# What an FMN-Binding Split Barrel Protein Wants from a Minibinder

The target is a general stress protein FMN-binding split barrel domain-containing protein from Bacteroidota.

Target sequence: MFKNVFMKNVIQDKQATISILKALMTDIKNGILCTSTGKNDFPNVQTVHTKEMDRNGNLFFIFSSEIRPYQNLQTNEEIRLIYTIPHKSEFLLVTGTAETSNNISSIEKYWSVYNAKDFAKGKRDPTIRVLKIAVEYSKVFKSASTGMVDYLKLLGRIIANTHE

The starting minibinder, our first parent sequence: MLGKVYFYKEDGKYYAEKVDSGEKVELDKEPAEKFIEFAEENGYEDVLEAINDKSKLPEAADVVPELLINFILKLAE

Backbone model:
């Protein structure tokens, strides 16, 4: 029987996940959004910038209706988010459910200069969508070996390559 | 955009190298070989060809980050 000895994980319920995310959000805003159509294809993986977490553990993002993650969400609302944990070779894999909105008040609330490069028409661009993710649970992954430490550090570098 | 990473074998050891910074890490053989198996299972021939042929690294570099993330997601199942 093949046994995966590369990583260990601890499952976190909703409240534990919210607590971990609250601590992360002081330093880490960028993550990887993982979406899928639910068919036999690789999940789409896309960097995202976290705008806010509310008191109920919902995460908010701005993205375009023209990218593949938005299209995937039209057929499968289940998502995962990857956040790295600062100063550790660990990551948080969050499972949740997505909703999208083009509500003008929500767009104005979350719009920032960070988004201007992605939307040629500014904050009135009709392709802007607010992504809301209702957090359900997560897993904290740690390396089980020294070699996996370097893999997880590389993952952290990939995620950190976005503008801050 | 996830950037570009060179994944290759040199002198019996495996490496991942970020193209933009030149940052290079040595990877343990066992996880690297499982990553290669994952790439084989999923038809990433450019990545496989580049492992032992540095002239082919640029052709594969765009997809290595997404393949690494998906490998990690597979391990996380």
């Amino acid at each position: 029987m093949f046994k995966n000895v590369f990583m260990k994980n601890v499952i976190q319920d909703k409240q534990a996940t919210i607590s971990i995310l609250k601590a992360l959000m002081t330093d880490i805003k960028n993550g990887i959004l993982c979406t899928s159509t639910g068919k036999n294809d690789f999940p789409n993986v896309q960097t995202v910038h976290t705008k806010e977490m509310d008191r109920n553990g919902n995460l908010f993002f701005i993205f375009s209706s023209e990218i593949r993650p938005y299209q995937n969400l039209q057929t499968n609302e289940e998502i995962r988010l990857i956040y790295t944990i600062p100063h550790k070779s660990e990551f948080l894999l969050v499972t949740g459910t997505a909703e999208t909105s083009n509500n003008i008040s929500s767009i104005e609330k979350y719009w920032s200069v960070y988004n201007a490069k992605d939307f040629a028409k500014g904050k009135r661009d009709p392709t802007i969508r607010v992504l809301k993710i209702a957090v359900e649970y997560s897993k904290v992954f740690k390396s089980a070996s020294t070699g996996m430490v370097d893999y997880l550090k590389l993952l952290g570098r990939i995620i950190a390559n976005t503008h801050e | 955009m996830l950037g570009k990473v060179y994944f290759y074998k040199e002198d019996g050891k495996y490496y991942a190298e970020k193209v933009d910074s030149g940052e290079k890490v040595e990877l343990d053989k066992e996880p690297a070989e499982k990553f290669i198996e994952f790439a084989e299972e999923n038809g990433y021939e450019d990545v496989l060809e580049a492992i032992n042929d540095k002239s082919k690294l640029p052709e594969a570099a765009d997809v290595v980050p997404e393949l690494l993330i998906n490998f990690i997601l597979k391990l996380a199942e």

Every structure and every effect on binding described here is a computed estimate from a prediction model; nothing was measured.

## F7L + L68I + I69L + L75A

Taken together, F7L + L68I + I69L + L75A appears to disfavor binding strongly, so the parent sequence stayed as it was. F7, on the binder's first strand, had no steady contact to lose. The other three sit on its third helix: L68 lay against the target's Y151 and L154, I69 against I32, V45 and L155, and L75 against N4, F6 and M7. The model found no reliable pose for the variant. Alanine's small side chain may have left a gap at 75, but four swaps came at once.

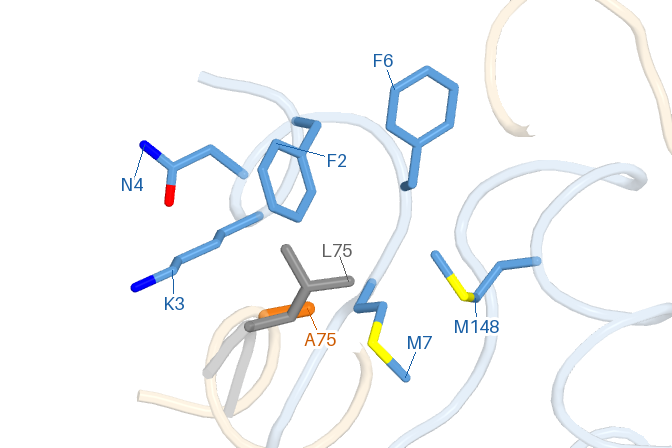
The L75A swap, with the old side chain in gray, the new one in orange and target residues F2, K3, N4, F6, M7 and M148 in blue. Dashes in these pictures mark polar contacts in a single prediction; the text goes by what most predictions agree on, which may be fewer bonds.

## P31I + I72K

When P31I + I72K is applied, contact with the target should weaken severely, and the parent was kept. P31, on the binder's first helix, touched the target's F6, M148 and Y151. I72, on the third, was nestled against F91 and L155. With both changed, the binding pose could not be pinned down. Lysine's charge is probably a poor match for the greasy surroundings of position 72, though P31I may share the blame.

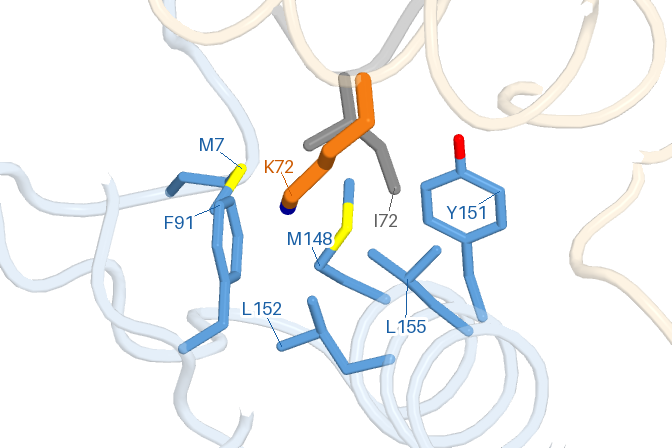
The I72K swap beside target residues M7, F91, M148, Y151, L152 and L155.

## D28Y + F38V + L68W + N70L

The interaction made by the D28Y + F38V + L68W + N70L variant is predicted to lose a great deal of strength against the parent, which again stood. D28, in a binder loop, had rested on the target's G147. F38 (first helix) and N70 (third helix) both met F42, while L68 covered Y151 and L154. No dependable pose emerged, so the new contacts are unknown. Tyrosine and tryptophan are much bulkier than what they replaced, and crowding is one possible reason.

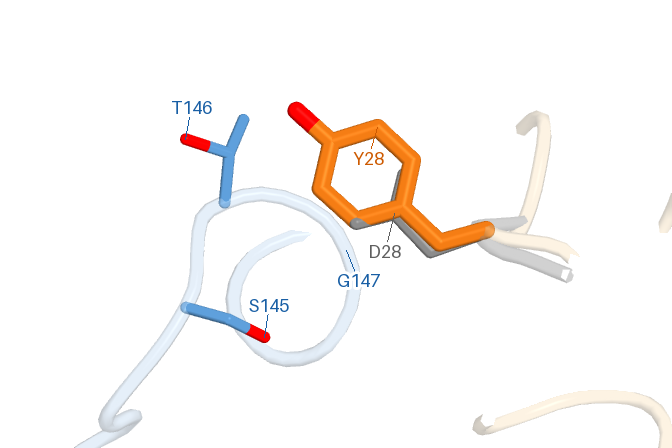
The D28Y swap, with the variant laid onto the earlier design's pose, beside target residues S145, T146 and G147.

## M1Q + K18E + F38S + I72V

Introduced into the parent sequence, M1Q + K18E + F38S + I72V produces a predicted loss in binding, a plain one, and was not carried forward. Q1, at the binder's loose front end, still only grazed the target, near T47. On the second strand, E18 settled against L154 and I158, where K18 had made only light contact with L154 and R157. S38 lost the old contact with F42, and V72 kept F91 but let go of L155. The smaller side chains at 38 and 72 likely cover less greasy surface.

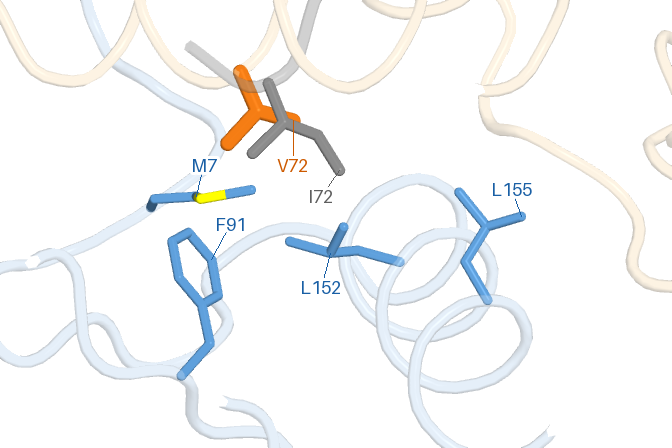
The I72V swap beside target residues M7, F91, L152 and L155.

## D28K + N70F

For the D28K + N70F variant, we'd expect binding to be far weaker than the parent's, so neither swap was kept. D28 had sat against the target's G147 and N70 against F42. The variant gave no trustworthy pose. An aromatic ring at 70 might have been expected to suit F42, and the known contacts don't explain why the pair fared so badly.

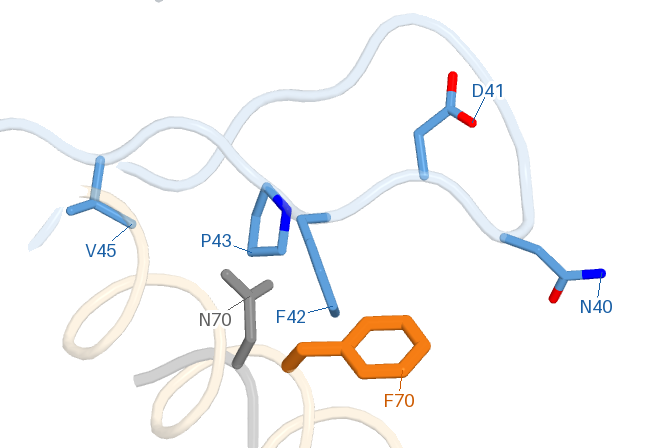
The N70F swap beside target residues N40, D41, F42, P43 and V45.

## M1N + Y44E

Taken together, M1N + Y44E appears to favor binding, a plain predicted gain, and the variant became the new parent sequence. M1 had brushed past the target's Q46 and T47; at N1, the binder's backbone now hydrogen-bonds to Q46. Y44, in a loop, had leaned on F42, and E44 touches nothing steadily. Elsewhere, the side chain of D28 picked up a hydrogen bond to the backbone of T146. The added polar contacts may outweigh the lost aromatic one, but the two swaps were never separated.

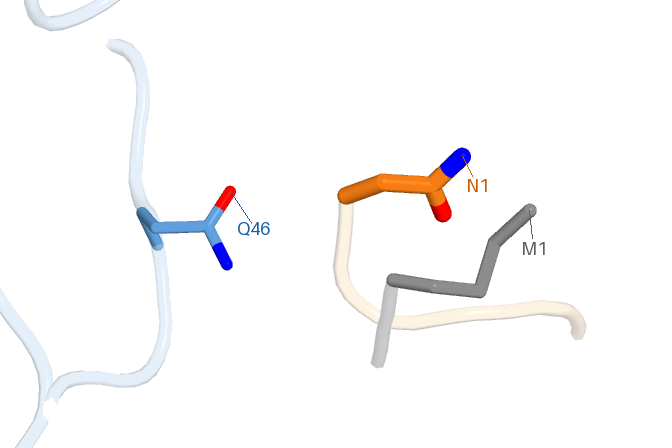
The M1N swap beside target residue Q46.

## L68I + L75F

When L68I + L75F is applied, contact with the target should weaken, and the new parent was retained. I68 still rested on the target's Y151, as L68 had. F75 held on to F6 but lost M7. Nearby, K18 came away from L154 and I72 from M148, while E77 gained a salt bridge with R80. The changed side-chain shapes may have disturbed their neighbors' packing, at a cost the new salt bridge did not repay.

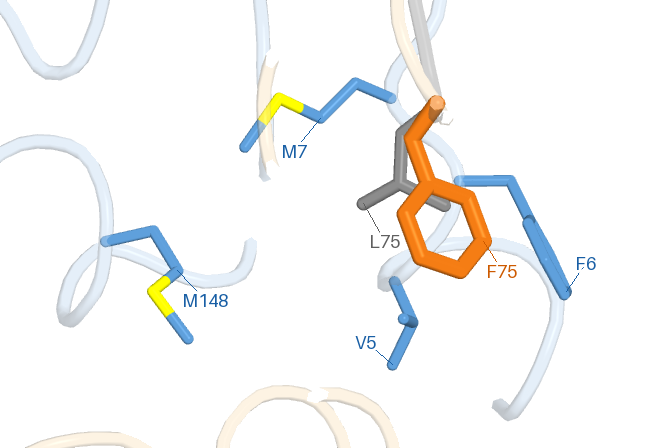
The L75F swap beside target residues V5, F6, M7 and M148.

## L2P + L27I + K34N + I69T

The interaction made by the L2P + L27I + K34N + I69T variant is predicted to gain a great deal of strength over the parent, whose place it took. In the front loop, P2 kept the target's V45 but gave up Q46. I27, in a later loop, moved from G147 to M148. On the first helix, K34 had sat against F6; N34 meets F2 and its side chain hydrogen-bonds to the backbone of K3. On the third, I69 had covered Y151 and L155; T69 touches V45 and hydrogen-bonds to Y151. Some greasy contacts were lost, so the two new side-chain hydrogen bonds are a plausible source of the gain, though no single swap can claim it.

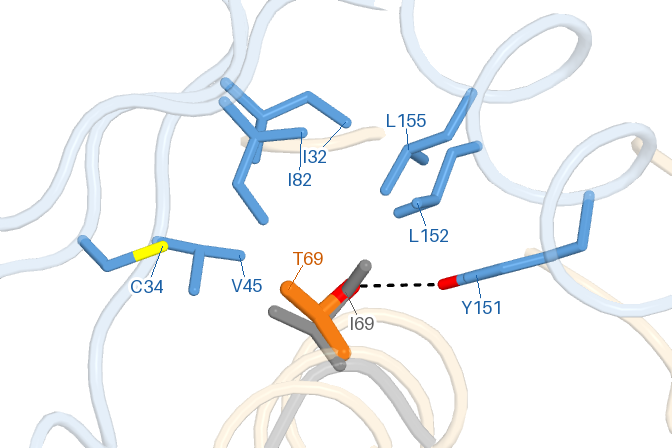
The I69T swap beside target residues I32, C34, V45, I82, Y151, L152 and L155.

## P31I + N70M + I72P + A76W

Introduced into the parent sequence, P31I + N70M + I72P + A76W produces a very large predicted loss in binding, and the parent held its place. P31 had touched the target's V5 and M148, N70 had hovered near D41, F42 and P43, and A76 had sat on F141. I72 was the busiest, meeting F6, F91, M148, Y151 and L152. The pose was lost. Proline tends to disrupt helices, so I72P is a likely contributor, not a proven one.

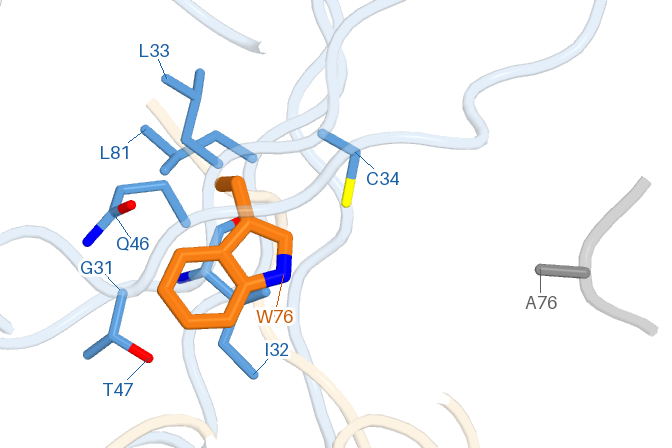
The A76W swap, with the variant laid onto the earlier design's pose, beside target residues G31, I32, L33, C34, Q46, T47 and L81.

## E26D + P65L

For the E26D + P65L variant, we'd expect binding to be far weaker than the parent's, which was kept. E26, on the third strand, had only skimmed the target's G147, and D26 reached nothing steadily. At the third helix, P65's backbone hydrogen bond to Y151 disappeared, while L65 found V45 and I158. The binder shifted: K18 and E23 left L154, and V25 traded D150 for R157. D28 also ended up close to D150, where two negative charges would be expected to repel.

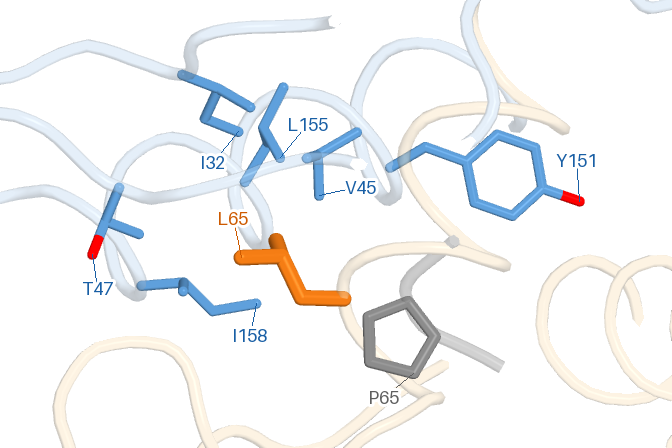
The P65L swap beside target residues I32, V45, T47, Y151, L155 and I158.

## K18R + E66K + L68D + T69S

Taken together, K18R + E66K + L68D + T69S appears to disfavor binding strongly in the model, leaving the parent in place. K18 had touched the target's L154, and its side chain had hydrogen-bonded to the backbone of R157. E66 had done the same with the backbone of V45 while lying against N44 and V45. L68 covered M148 and Y151, and T69 met V45 and hydrogen-bonded to Y151. No clear pose survived. L68D puts a charge against largely greasy residues, which probably hurt, but the other swaps can't be cleared.

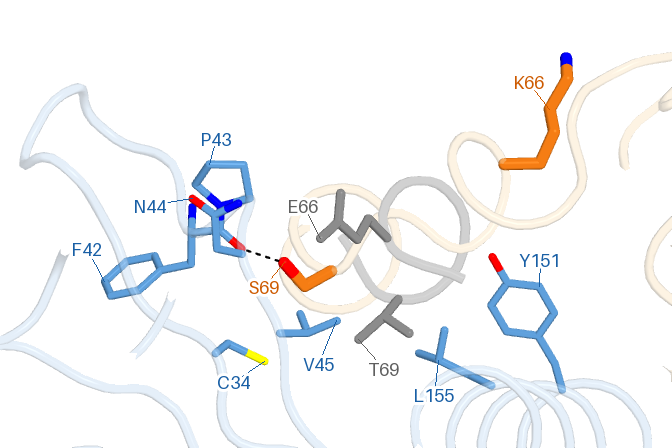
The T69S and E66K swaps beside target residues C34, F42, P43, N44, V45, Y151 and L155.

## K18I + T69I

When K18I + T69I is applied, contact with the target should weaken drastically, so both swaps were dropped. I18 stayed on the target's L154 and added I158; I69 stayed on V45 and added I32. Yet the side-chain hydrogen bonds to R157's backbone and to Y151 were gone, as isoleucine's side chain can form none. P65's backbone bond to Y151 and I72's contact with that residue went too, while N70 gained P43. The extra greasy contact probably did not pay for the lost polar ones.

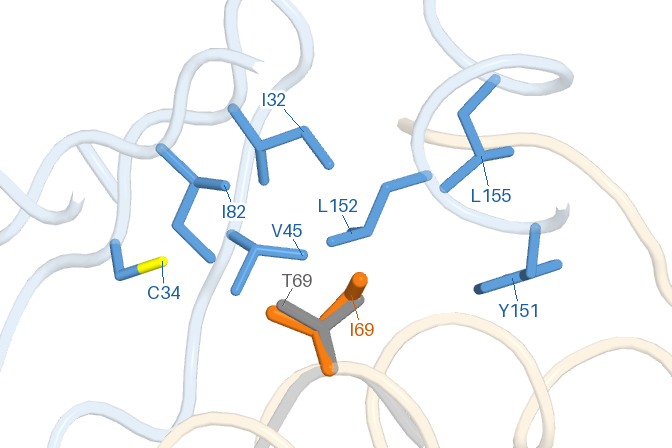
The T69I swap beside target residues I32, C34, V45, I82, Y151, L152 and L155.

## A16F + V63S

The interaction made by the A16F + V63S variant is predicted to lose much of its strength against the parent, which remained the reference. Position 63, on the third helix, touched nothing steadily before or after. A16, on the second strand, had lightly met the target's Y151 and L154; F16 pressed on L154. The binder moved: E23 lost L154, V25 lost Y151, and P31 exchanged V5 for G147 and a backbone hydrogen bond to Y151. Phenylalanine's far greater size may have forced the shift.

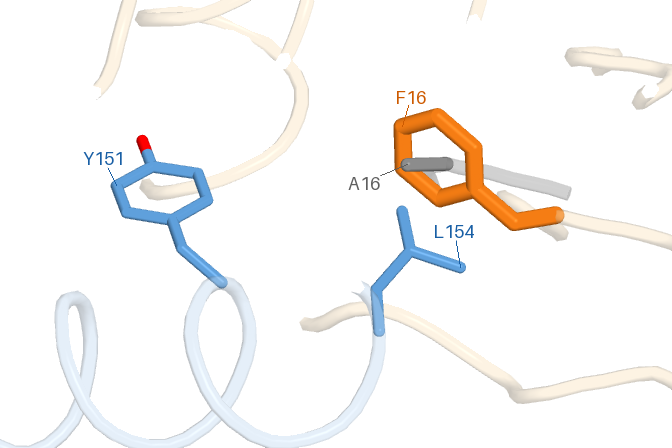
The A16F swap beside target residues Y151 and L154.

## K74R + L75Q

Introduced into the parent sequence, K74R + L75Q produces about no net change in predicted binding, and the parent was left as it was. K74, on the third helix, had only brushed the target's F2, and R74 touched nothing steadily. L75 had sat on F2 and F6, with a backbone hydrogen bond to N4. Q75 kept F6, added V5 and hydrogen-bonded through its side chain to V5's backbone. One polar contact seems to have made up for another.

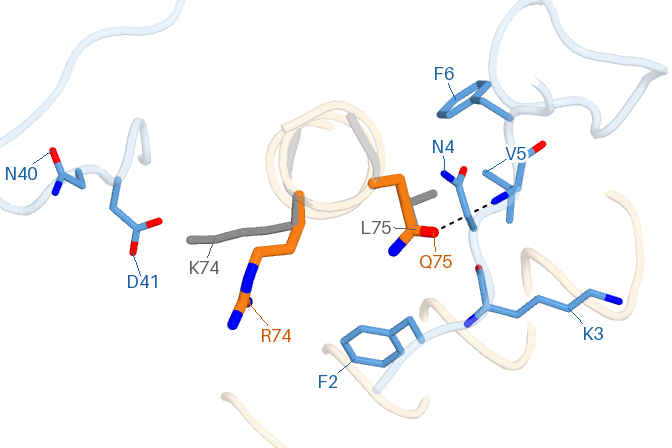
The L75Q and K74R swaps beside target residues F2, K3, N4, V5, F6, N40 and D41.

## V64F + I72Q

For the V64F + I72Q variant, we'd expect binding to be far weaker than the parent's, and it was set aside. V64, on the third helix, had made slight contact with the target's Y151, while I72 sat among F6, F91, M148, Y151 and L152. The model could no longer place the binder with confidence. Glutamine's polar end is probably unwelcome in that greasy cluster, though the larger ring at 64 could also have mattered.

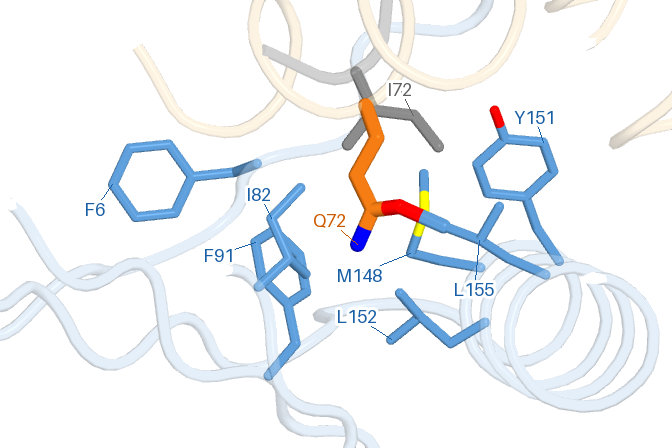
The I72Q swap beside target residues F6, I82, F91, M148, Y151, L152 and L155.

## N1Q + A16R + K18F + E26Q

Taken together, N1Q + A16R + K18F + E26Q appears to disfavor binding strongly by the model's estimate, so the parent stood. Q1 lost the backbone hydrogen bond to the target's Q46. R16 rested on L154, and Q26 merely skimmed D150. F18 covered L154, R157 and I158, but without K18's hydrogen bond to R157's backbone, which phenylalanine's side chain cannot make. The binder shifted, E23 and V25 lost contacts, and D28 drew close to the like-charged D150.

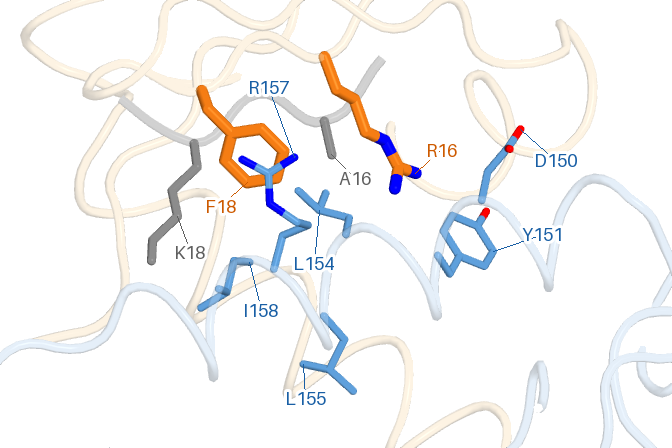
The K18F and A16R swaps beside target residues D150, Y151, L154, L155, R157 and I158.

## E30M + T69Q

When E30M + T69Q is applied, contact with the target should weaken greatly, and the parent was kept. E30, on the first helix, had formed a salt bridge with the target's K3, and T69 had joined V45 contact to a hydrogen bond with Y151. No firm pose was found. Methionine has no charge to offer K3, a likely part of the loss, while glutamine's greater length may or may not have added to it.

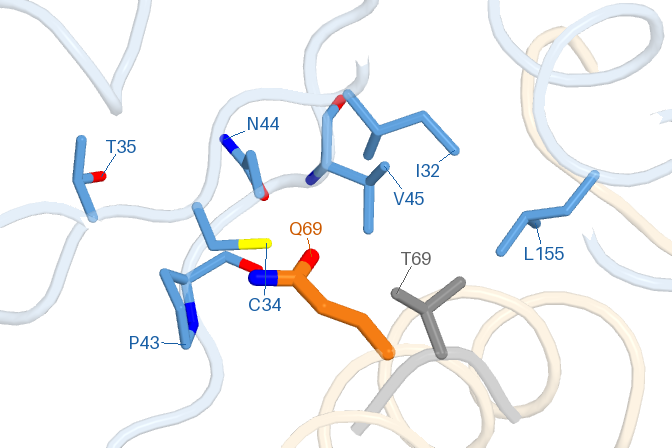
The T69Q swap beside target residues I32, C34, T35, P43, N44, V45 and L155.

## P2L + P31Y + N34K + T69I

The interaction made by the P2L + P31Y + N34K + T69I variant is predicted to lose a great deal of strength against the parent. Three of these swaps restore starting residues. L2 regained the target's Q46 beside V45, Y31 met F6, S145 and M148, and I69 spread over I32, V45 and L155. But K34 only grazed F2, and the side-chain hydrogen bonds to K3's backbone and to Y151 vanished. I72 also lost Y151, and L73 lost L93. As with K18I + T69I, more greasy contact probably failed to replace the polar bonds.

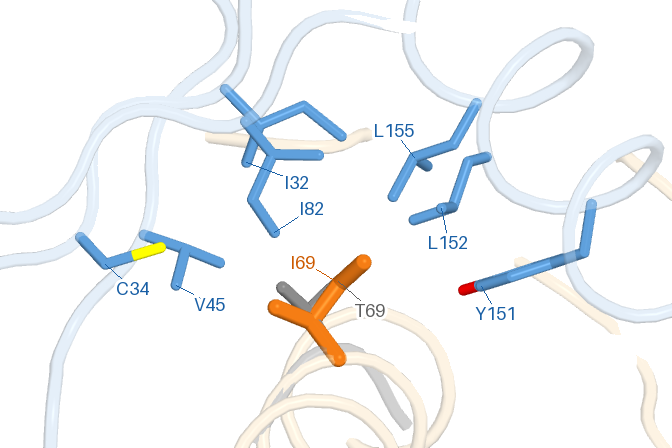
The T69I swap beside target residues I32, C34, V45, I82, Y151, L152 and L155.

The overall best is therefore the parent from L2P + L27I + K34N + I69T, which also carries M1N + Y44E. Its binding is predicted to be far stronger than the starting design's.

Final sequence: NPGKVYFYKEDGKYYAEKVDSGEKVEIDKEPAENFIEFAEENGEEDVLEAINDKSKLPEAADVVPELLTNFILKLAE

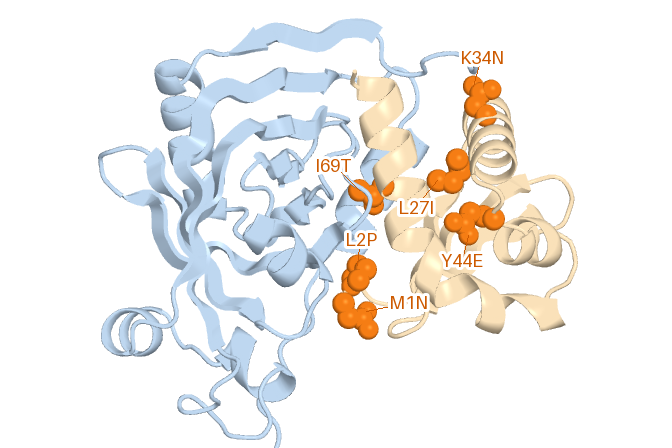
The whole final complex, with the target in pale blue, the binder in pale orange and the side chains that differ from the start as orange spheres.

## What this target wants from a binder

The predictions favor a third helix that is greasy where it meets the target's core patch and polar at chosen points. Position 72 carries the center, among F6, F91, M148, Y151 and L152, and isoleucine is the best choice seen: valine came with a plain loss, and lysine, glutamine and proline with large ones, always in company. Leucine suits 68 and 73, while 75 seems to accept leucine or glutamine.

Position 69 favors threonine, which can touch V45 and hydrogen-bond to Y151. Isoleucine, serine and glutamine there all came with large losses, though never alone.

Around the edges, charge and hydrogen bonding matter. The best design pairs E30 with K3 and E23 with R157, and uses the side chains of N34, K18 and E66 to reach the backbones of K3, R157 and V45. No replacement at 18 helped. P31 and P65 are also best left alone on this evidence.

What to avoid, then, is charge or proline at 72, bulk at 16, greasy replacements at 70, and trading a hydrogen bond for more greasy surface. Most swaps were tested in groups, so these are leanings to test singly, not rules.